# Side-chain swaps in a minibinder against an Arachidicoccus sigma-70 factor

The target was an RNA polymerase sigma-70 factor from Arachidicoccus, or possibly one domain of it. Sigma factors direct bacterial RNA polymerase to promoters.

Target sequence: MEQKFNYHAMEDEQLFALSRQDEAAFNEIYSRYYSLLFHIAYKTLKCRQVAEDIVQDIFISLYQRREKIAFSVSLKAYLNKAVRFKIFNEMRAENIRSKYCKNVFSNESCKIVFADLETKELSQKINQVFYNLPAKCRDVFTLSRNNGYSQKDISQMLSISLSTVEKHIGKALKIFRKELSEYSYMFSAS

Starting binder sequence: SPEARKAIVLLAVYHFFAMLERNKEEMRSYLERGEAVIEENGIPPDHPYVIAMRRMFKAFRESQ

A model of the two together, with the target as the first chain:
């Protein structure tokens, strides 16, 4: 067992530079960040296998590109952005699949609201409106409302300005208000 | 019970917009309208949508 380097004590930047020639340095990066990234993915996706696959894909990509990657802020920031982007892509694929099968708002922030037959038509309308949103509006809306990401996080994840994030949220709200006001008129008529 | 179903759907709509709203005054408005629908229509307090609305309103008041 060679103990020439105390990898545990090294800064991320030192480790990453060393990892280009030293597999043990890369293994330390993996050990340092695996649980954090897994927790972030699992908290949102609630599926162990998918969360593990995402984290594995991130480290495979990091390893393959370790000679080319330059971090604008830090390795930790890079990995946080990477996992959130892969979570988003996984959710987007599931949302497309579920457009015809399940309620859009089945997460904890919306639980129970659309669980019964009394609101089935409303739930179907909301799903229809959601999947017919302009793609950029739908992406921002999903991250903001279904997953609770801050506007700053969304701005970083999608590489768009904070004002653009707010514009998309506002546009999505306007569309929902327009499409659902029809239900309000129908339900309040006597 | 068409009238009861209309009231429950309206409550769900107000709950949905309260959840979406970014402005605290607009959120409060939707929460208050939802509570009014509950009271005016006598929706049972154990109805899942009443529980969800009142949980959200409680969290809103505690965040003030």
């Amino acid at each position: 067992m060679e103990q020439k380097f105390n990898y545990h004590a090294m800064e991320d930047e030192q480790l990453f530079a060393l990892s280009r020639q030293d597999e043990a340095a890369f293994n330390e990066i993996y050990s340092r960040y695996y649980s954090l990234l897994f927790h972030i993915a699992y908290k949102t996706l609630k599926c162990r296998q998918v969360a593990e696959d995402i984290v594995q894909d991130i480290f495979i990509s990091l390893y393959q590109r370790r000679e080319k990657i330059a971090f604008s802020v830090s390795l930790k920031a890079y990995l946080n952005k990477a996992v959130r982007f892969k979570i988003f892509n996984e959710m987007r694929a599931e949302n497309i699949r579920s457009k015809y099968c399940k309620n859009v708002f089945s997460n904890e922030s919306c639980k129970i609201v659309f669980a019964d037959l009394e609101t089935k038509e409303l739930s179907q309308k909301i799903n229809q409106v959601f999947y017919n949103l302009p793609a950029k509006c739908r992406d921002v809306f999903t991250l903001s409302r279904n997953n609770g990401y801050s506007q700053k996080d969304i701005s970083q994840m999608l590489s768009i300005s904070l004002s653009t994030v707010e514009k998309h949220i506002g546009k999505a709200l306007k569309i929902f208000r327009k499409e659902l006001s029809e239900y309000s008129y129908m339900f309040s008529a006597s | 019970s068409p009238e009861a179903r209309k009231a429950i759907v309206l409550l769900a709509v107000y709950h949905f917009f309260a959840m979406l709203e970014r402005n605290k005054e607009e959120m409060r408005s939707y929460l208050e309208r939802g509570e009014a629908v509950i009271e005016e229509n006598g929706i049972p307090p154990d109805h899942p949508y009443v529980i969800a609305m009142r949980r959200m309103f409680k969290a809103f008041r505690e965040s003030q």

The target's site was largely helical. It combined nonpolar residues, including Phe105, Leu122, Phe141, Leu173, Phe176, Leu180 and Phe187, with the charged Arg145 and Arg177 and loop residues from Cys110 to Thr119. The binder had 64 residues, so every residue numbered above 100 belongs to the target.

All structures were computed, and each effect on binding is a prediction drawn from them, not a measurement. Each variant was made from and compared with its parent, the best design up to that point.

## Lys6Val/Val9Tyr/Ala52Asn

Binder Lys6 and Val9, in the first helix, both lay against target Phe187, while Ala52 had no lasting contact. The predicted consequence of Lys6Val/Val9Tyr/Ala52Asn was greatly weakened binding. The variant could not be placed reliably on the target. Packing around Phe187 may have been disturbed, but no single swap could be blamed.

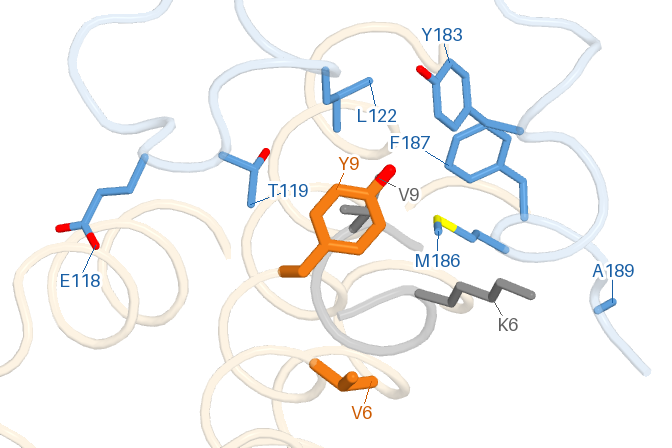
Val9Tyr and Lys6Val near target Leu122, Tyr183 and Phe187, with old side chains in gray, new ones in orange and target residues in blue. These views use one predicted model apiece and draw its polar contacts as dashes; the description keeps to bonds found in a majority of the models.

## Phe17Leu

Binder Phe17 rested on target Phe176, Arg177 and Leu180. For this binder, Phe17Leu was predicted to be roughly binding-neutral, and it was not kept. Leucine still reached Arg177 and Leu180 but lost Phe176, suggesting that a smaller nonpolar side chain could do most of the ring's work.

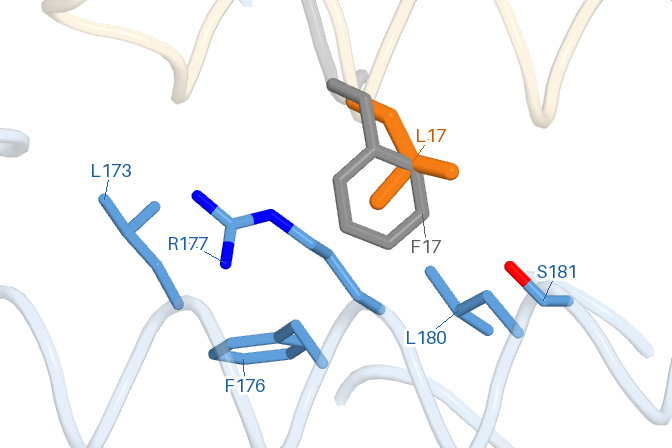
Phe17Leu beside target Phe176, Arg177 and Leu180.

## Phe17Gln

The same ring, with its contacts to target Phe176, Arg177 and Leu180, was exchanged for glutamine. For the Phe17Gln variant, predicted affinity relative to the parent fell sharply. No dependable binding mode emerged. Burying an amide against this mostly nonpolar patch would probably cost hydrogen bonds to water without replacing them.

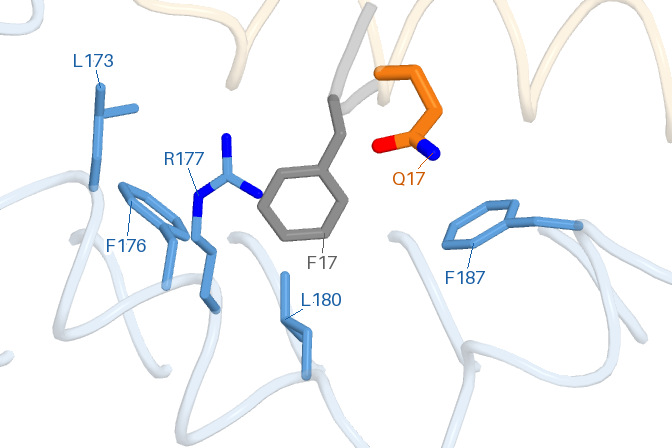
Phe17Gln with target Leu173, Phe176, Arg177 and Leu180.

## Arg55Trp

Arg55, in the binder's third helix, made no consistent contact with the target. The computed consequence of Arg55Trp was weakened binding. The variant's placement became uncertain, which the interface contacts did not explain.

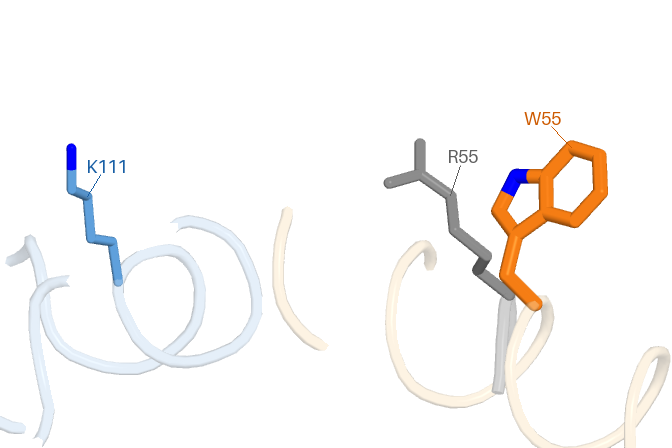
Arg55Trp and target Lys111.

## Lys6Ile/Phe17Tyr/Glu21Met

Binder Lys6 touched target Phe187, Phe17 covered the patch around Leu180, and the loop residue Glu21 formed a salt bridge with Arg177. For this binder, Lys6Ile/Phe17Tyr/Glu21Met was predicted to hinder binding severely. The modeled complex was poorly defined. Removal of the acid, burial of a hydroxyl and branching at position 6 could each have contributed.

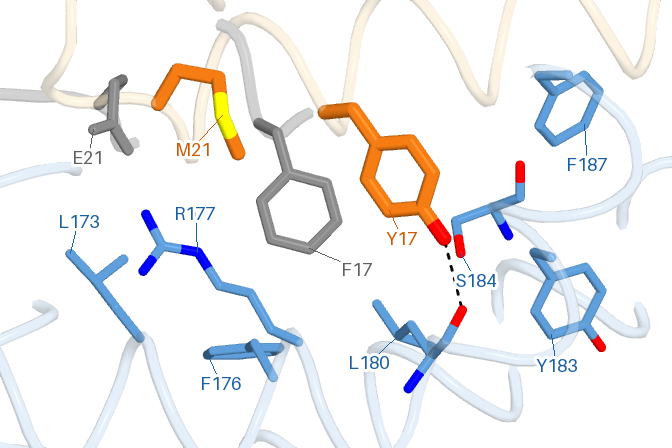
Phe17Tyr and Glu21Met near target Phe176, Arg177 and Leu180.

## Leu20Ile

Leu20, at the end of the binder's first helix, contacted target Phe141, Arg145 and Leu173, and its backbone hydrogen-bonded to Arg145. For the Leu20Ile variant, predicted affinity rose above the parent's. Isoleucine kept Phe141, Leu173 and the backbone bond while trading packing against Arg145 for Phe176. Elsewhere, binder Tyr49 gained packing against Asp116. Branching closer to the backbone probably fitted this aromatic pocket better. The variant became the parent.

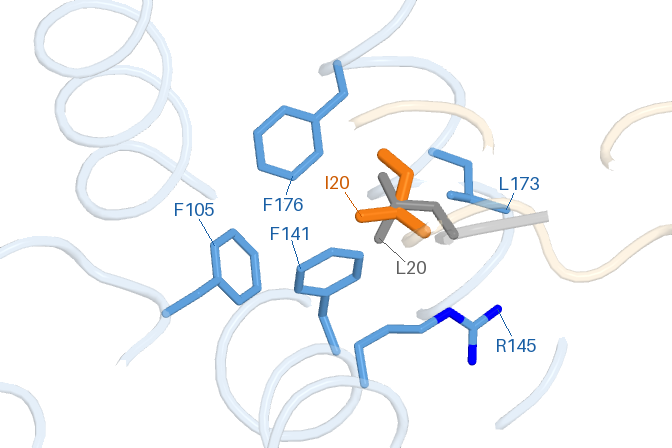
Leu20Ile among target Phe141, Arg145, Leu173 and Phe176.

## Met19Asn/Tyr49Lys/Met56Ser

Binder Met19 touched target Cys110, and Met56 had no regular partner. Tyr49, in the third helix, lay across Ile112, Val113, Asp116 and Thr119, hydrogen-bonding to Thr119 and the Val113 backbone. The expected consequence of Met19Asn/Tyr49Lys/Met56Ser was preserved binding, and the parent was retained.

Lys49 formed a salt bridge with Asp116 and still touched Thr119, while Ser56 remained unengaged. Binder Asn19 and Phe16 picked up Ile112, and His15 lost Val113. The new charge pair may have offset the lost tyrosine contacts, although its effect was not isolated.

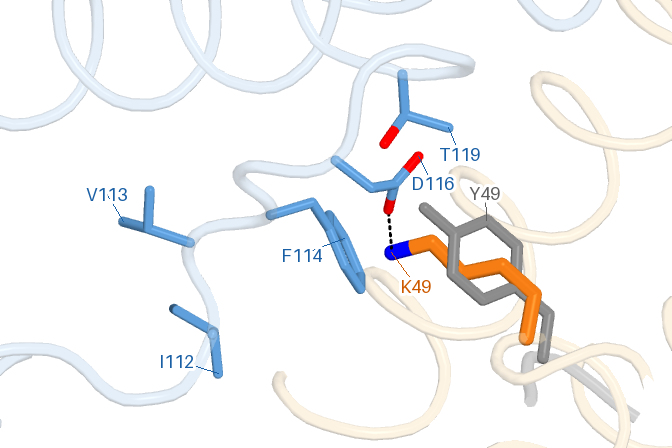
Tyr49Lys beside target Ile112, Val113, Asp116 and Thr119.

## Lys6Phe

Binder Lys6, which leaned on target Phe187, was swapped for phenylalanine. For this binder, Lys6Phe strongly hindered predicted binding. The variant had no trustworthy position on the target. Although two aromatic rings can pack well, this spot may have required the flexibility or charged tip of lysine.

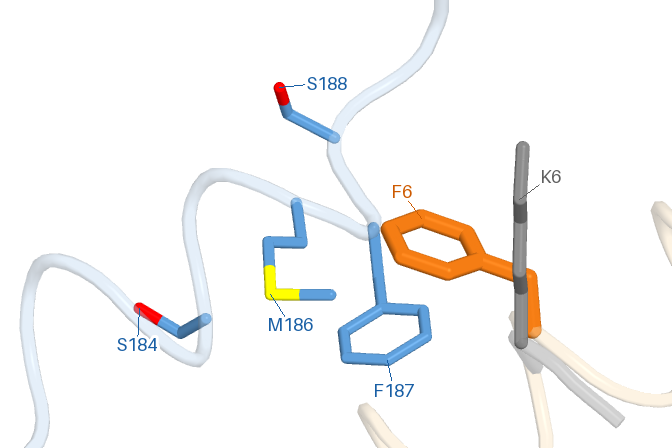
Lys6Phe, overlaid on the parent's pose, near target Met186 and Phe187.

## Glu3Arg

Glu3, near the binder's amino terminus, had no stable target contact. For the Glu3Arg variant, computed affinity stayed about level with the parent's, and the swap was not adopted. Arginine likewise found no steady partner, which probably explained why reversing the charge mattered little.

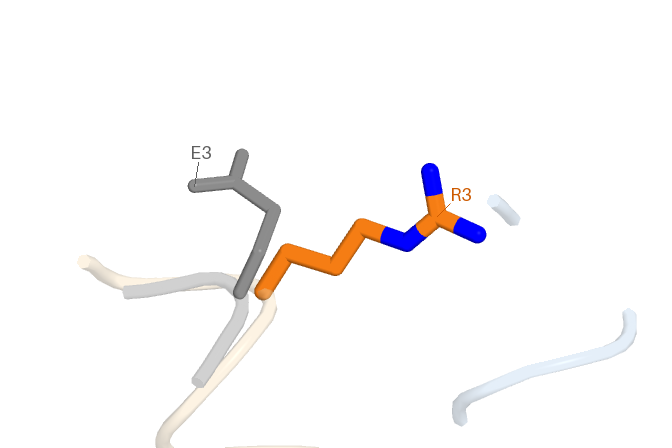
Glu3Arg, with no target residue close enough to be drawn.

## Val13Asn

Val13, midway along the binder's first helix, sat against target Leu122 and Tyr183. The predicted consequence of Val13Asn was much weaker binding. No convincing complex was obtained. Asparagine is close to valine in size, so its polarity in a nonpolar setting was the likely cause.

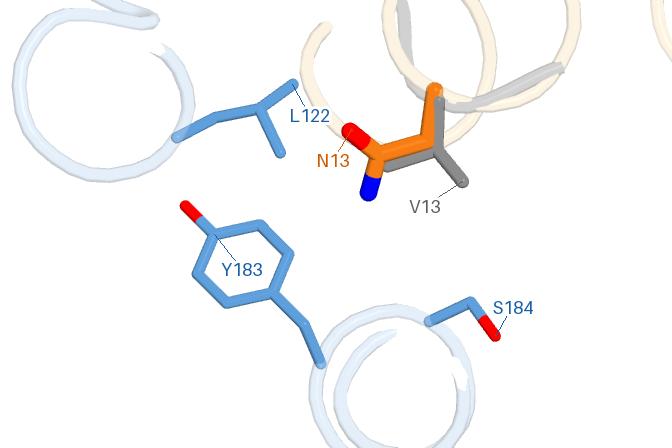
Val13Asn, overlaid on the parent's pose, with target Leu122, Tyr183 and Ser184.

## Lys6Phe/Ile8Tyr/Ala12Val

Binder Lys6 contacted target Phe187 and Ile8 contacted Glu118, while Ala12 only grazed Val113, Thr119 and Leu122. For this binder, Lys6Phe/Ile8Tyr/Ala12Val was expected to hinder binding greatly. Its bound arrangement was unresolved. Lys6Phe alone had produced a large predicted loss, so little could be inferred about the added bulk at positions 8 and 12.

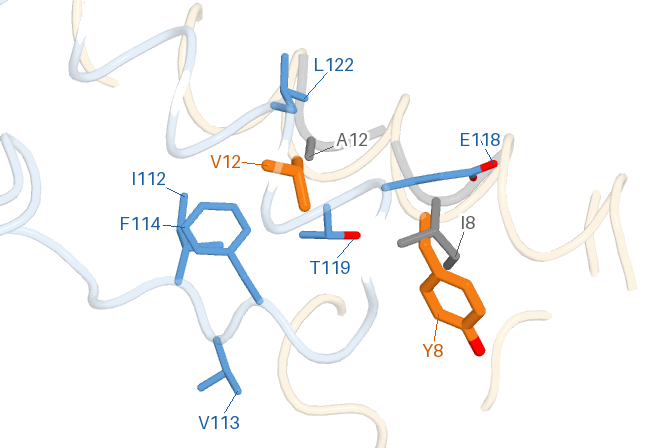
Ala12Val and Ile8Tyr near target Val113, Glu118, Thr119 and Leu122.

## Arg22Thr

Binder Arg22, in the loop after the first helix, touched target Ile169 and lay near the similarly charged Arg145. For the Arg22Thr variant, predicted affinity stayed about level, and the parent was unchanged. Threonine merely brushed Arg145, Ile169 and Leu173, and binder Ile8 lost Glu118. Relief of charge repulsion may have been balanced by reduced packing.

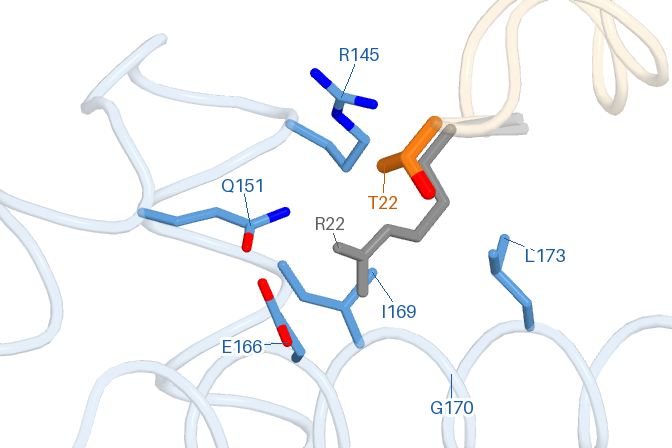
Arg22Thr with target Arg145, Ile169 and Leu173.

## Glu3Arg/Met19Asn/Arg22Thr

In the parent, Glu3 had no steady partner, Met19 touched target Cys110, and Arg22 rested on Ile169 close to Arg145. The modeled consequence of Glu3Arg/Met19Asn/Arg22Thr was strengthened binding, and all three swaps were carried forward.

Asn19 made a backbone hydrogen bond to Arg145, Thr22 made only glancing contacts, and Arg3 stayed free. Binder Ile8, His15 and Phe16 lost Glu118, Val113 and Phe114, respectively. Removing the neighboring positive charge may have helped Arg145 engage the binder's backbone. However, Glu3Arg and Arg22Thr had each been neutral alone and Met19Asn had not been isolated, so the gain could be assigned only to the combination.

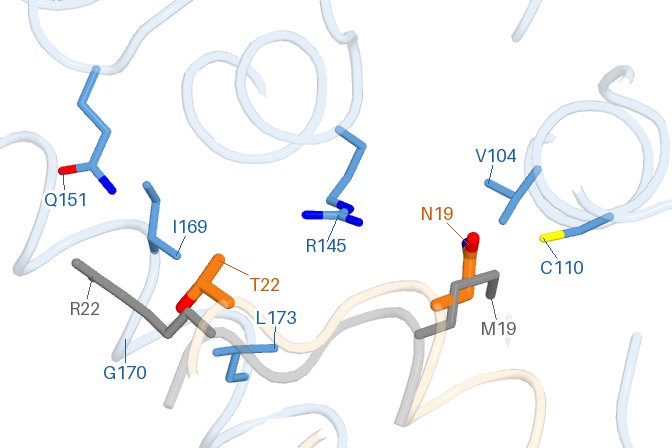
Arg22Thr and Met19Asn near target Cys110, Arg145 and Ile169.

## Lys6Leu

Binder Lys6 now lay against both Met186 and Phe187 of the target. For this binder, Lys6Leu was predicted to hinder binding. Leucine kept only Phe187, and the binder shifted, bringing His15 onto Ser109 and Val113, and Phe16 onto Phe114. As with phenylalanine, greater hydrophobicity apparently could not replace the reach or charge of lysine.

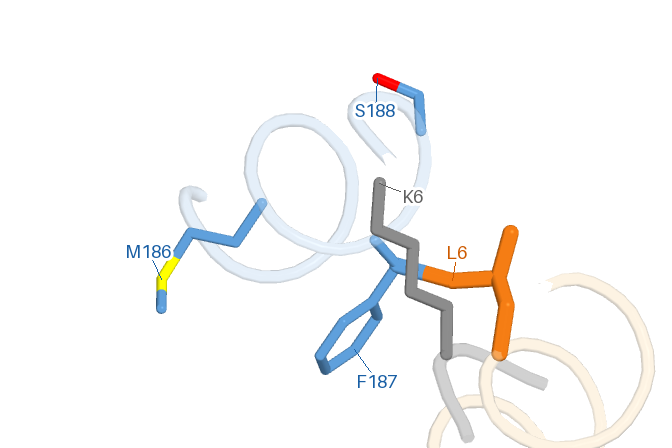
Lys6Leu beside target Met186, Phe187 and Ser188.

## Val13Asn in the updated parent

Binder Val13 still contacted target Leu122 and Tyr183. For this Val13Asn variant, computed affinity fell far below the parent's. Again the binder could not be positioned with confidence. The same result in two backgrounds supported the inference that this position needed a nonpolar side chain.

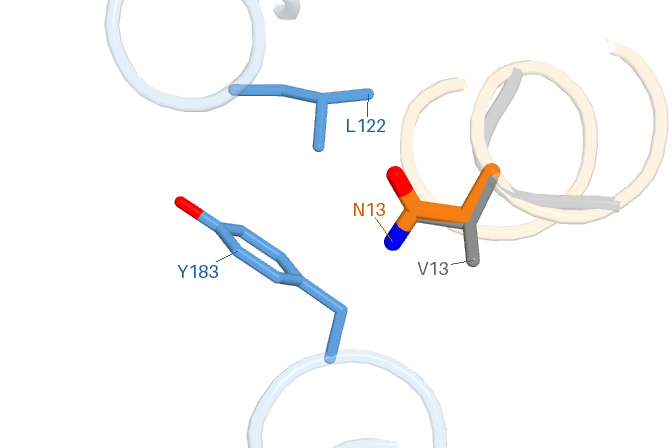
Val13Asn, superimposed on the parent's pose, with target Leu122 and Tyr183.

## Phe17Leu in the updated parent

Binder Phe17 still covered target Phe176, Arg177 and Leu180, now in a design carrying Arg3, Asn19, Ile20 and Thr22. The predicted consequence of Phe17Leu was strengthened binding, and the variant became the parent.

This time leucine held Phe176 as well as Arg177 and Leu180. Farther along the helix, Arg3 came to rest on Phe187 and hydrogen-bonded to Ser190, including its backbone. The smaller side chain may have let the helix settle so that Arg3 could engage, an option absent when Phe17Leu was tested alongside Glu3.

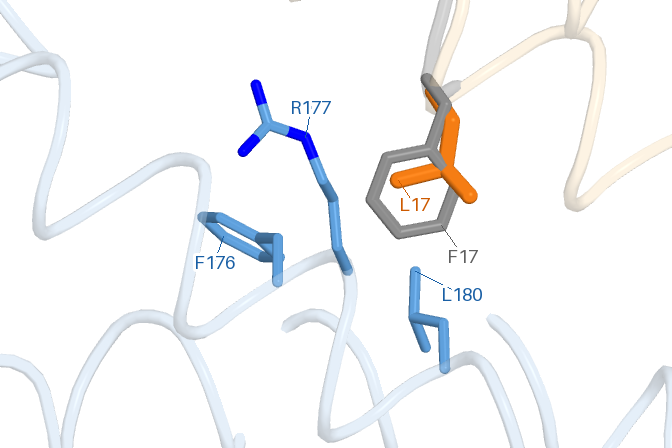
Phe17Leu against target Phe176, Arg177 and Leu180.

## Phe16Ile

Binder Phe16 reached into a cluster formed by target Phe105, Ile126, Phe176 and Leu180. For this binder, Phe16Ile hindered modeled binding. Isoleucine retained only Ile126 from that cluster and touched Cys110 and Val113 instead. Binder Val9 gained Phe187, Val13 gained Ser184 and Asn19 hydrogen-bonded to Arg145, but Arg3 lost its hold on Phe187 and Ser190. The shorter side chain probably could not span the pocket that the ring had filled.

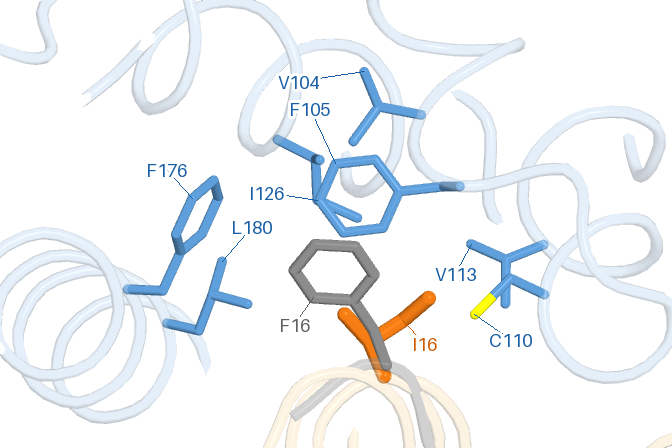
Phe16Ile among target Phe105, Cys110, Val113, Ile126, Phe176 and Leu180.

## Thr22Ser

Binder Thr22 lay against target Arg145 in this parent. For the Thr22Ser variant, expected affinity stayed about level, and threonine was retained. Serine replaced the packing with a hydrogen bond to Arg145, apparently an even exchange.

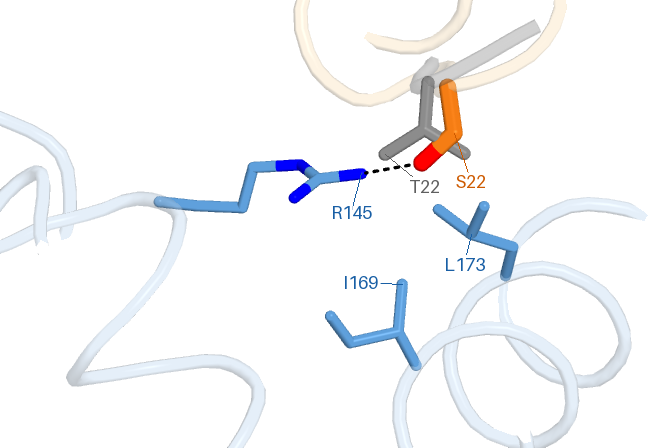
Thr22Ser with target Arg145, Ile169 and Leu173.

## The final design and the target's preferences

The best design carried Glu3Arg/Phe17Leu/Met19Asn/Leu20Ile/Arg22Thr. It was predicted to bind far better than the starting design, and its interface was modeled with confidence.

Final binder sequence: SPRARKAIVLLAVYHFLANIETNKEEMRSYLERGEAVIEENGIPPDHPYVIAMRRMFKAFRESQ

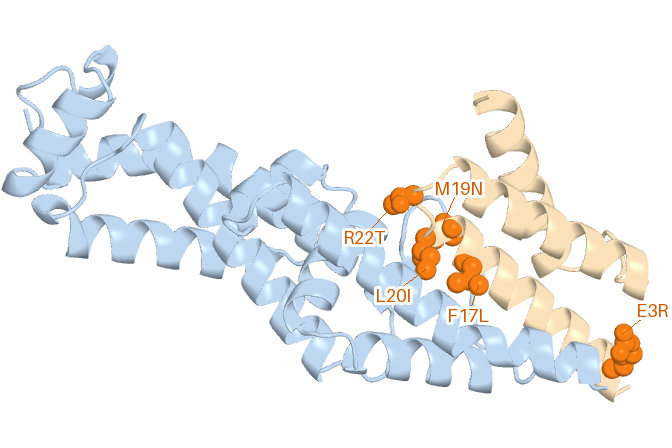
The whole final complex, with the target in pale blue, the binder in pale orange and side chains that differ from the start as orange spheres.

The predictions favored an interface carried by the nonpolar face of the binder's first helix. Its core was valine at 13 against target Leu122 and Tyr183, an aromatic ring at 16 reaching Phe105 and Phe176, leucine at 17 over Phe176 and Leu180, and isoleucine at 20 against Phe141, Leu173 and Phe176. Leucine surpassed phenylalanine at 17 only after other swaps were in place.

Around that core, the predictions favored flexible or polar side chains: lysine at 6 beside target Phe187 and, in combination, arginine at 3 reaching Ser190, asparagine at 19, and threonine or serine at 22 beside Arg145. Binder Glu21 kept its salt bridge to Arg177, though it was never tested alone. Tyr49 held the target's loop at Ile112 and Thr119, and lysine was tolerated there within a triple swap.

The predictions disfavored polar amides at 13 or 17, isoleucine in place of the ring at 16, hydrophobic replacements for Lys6, and tryptophan at 55, even though the original arginine there made no steady contact with the target.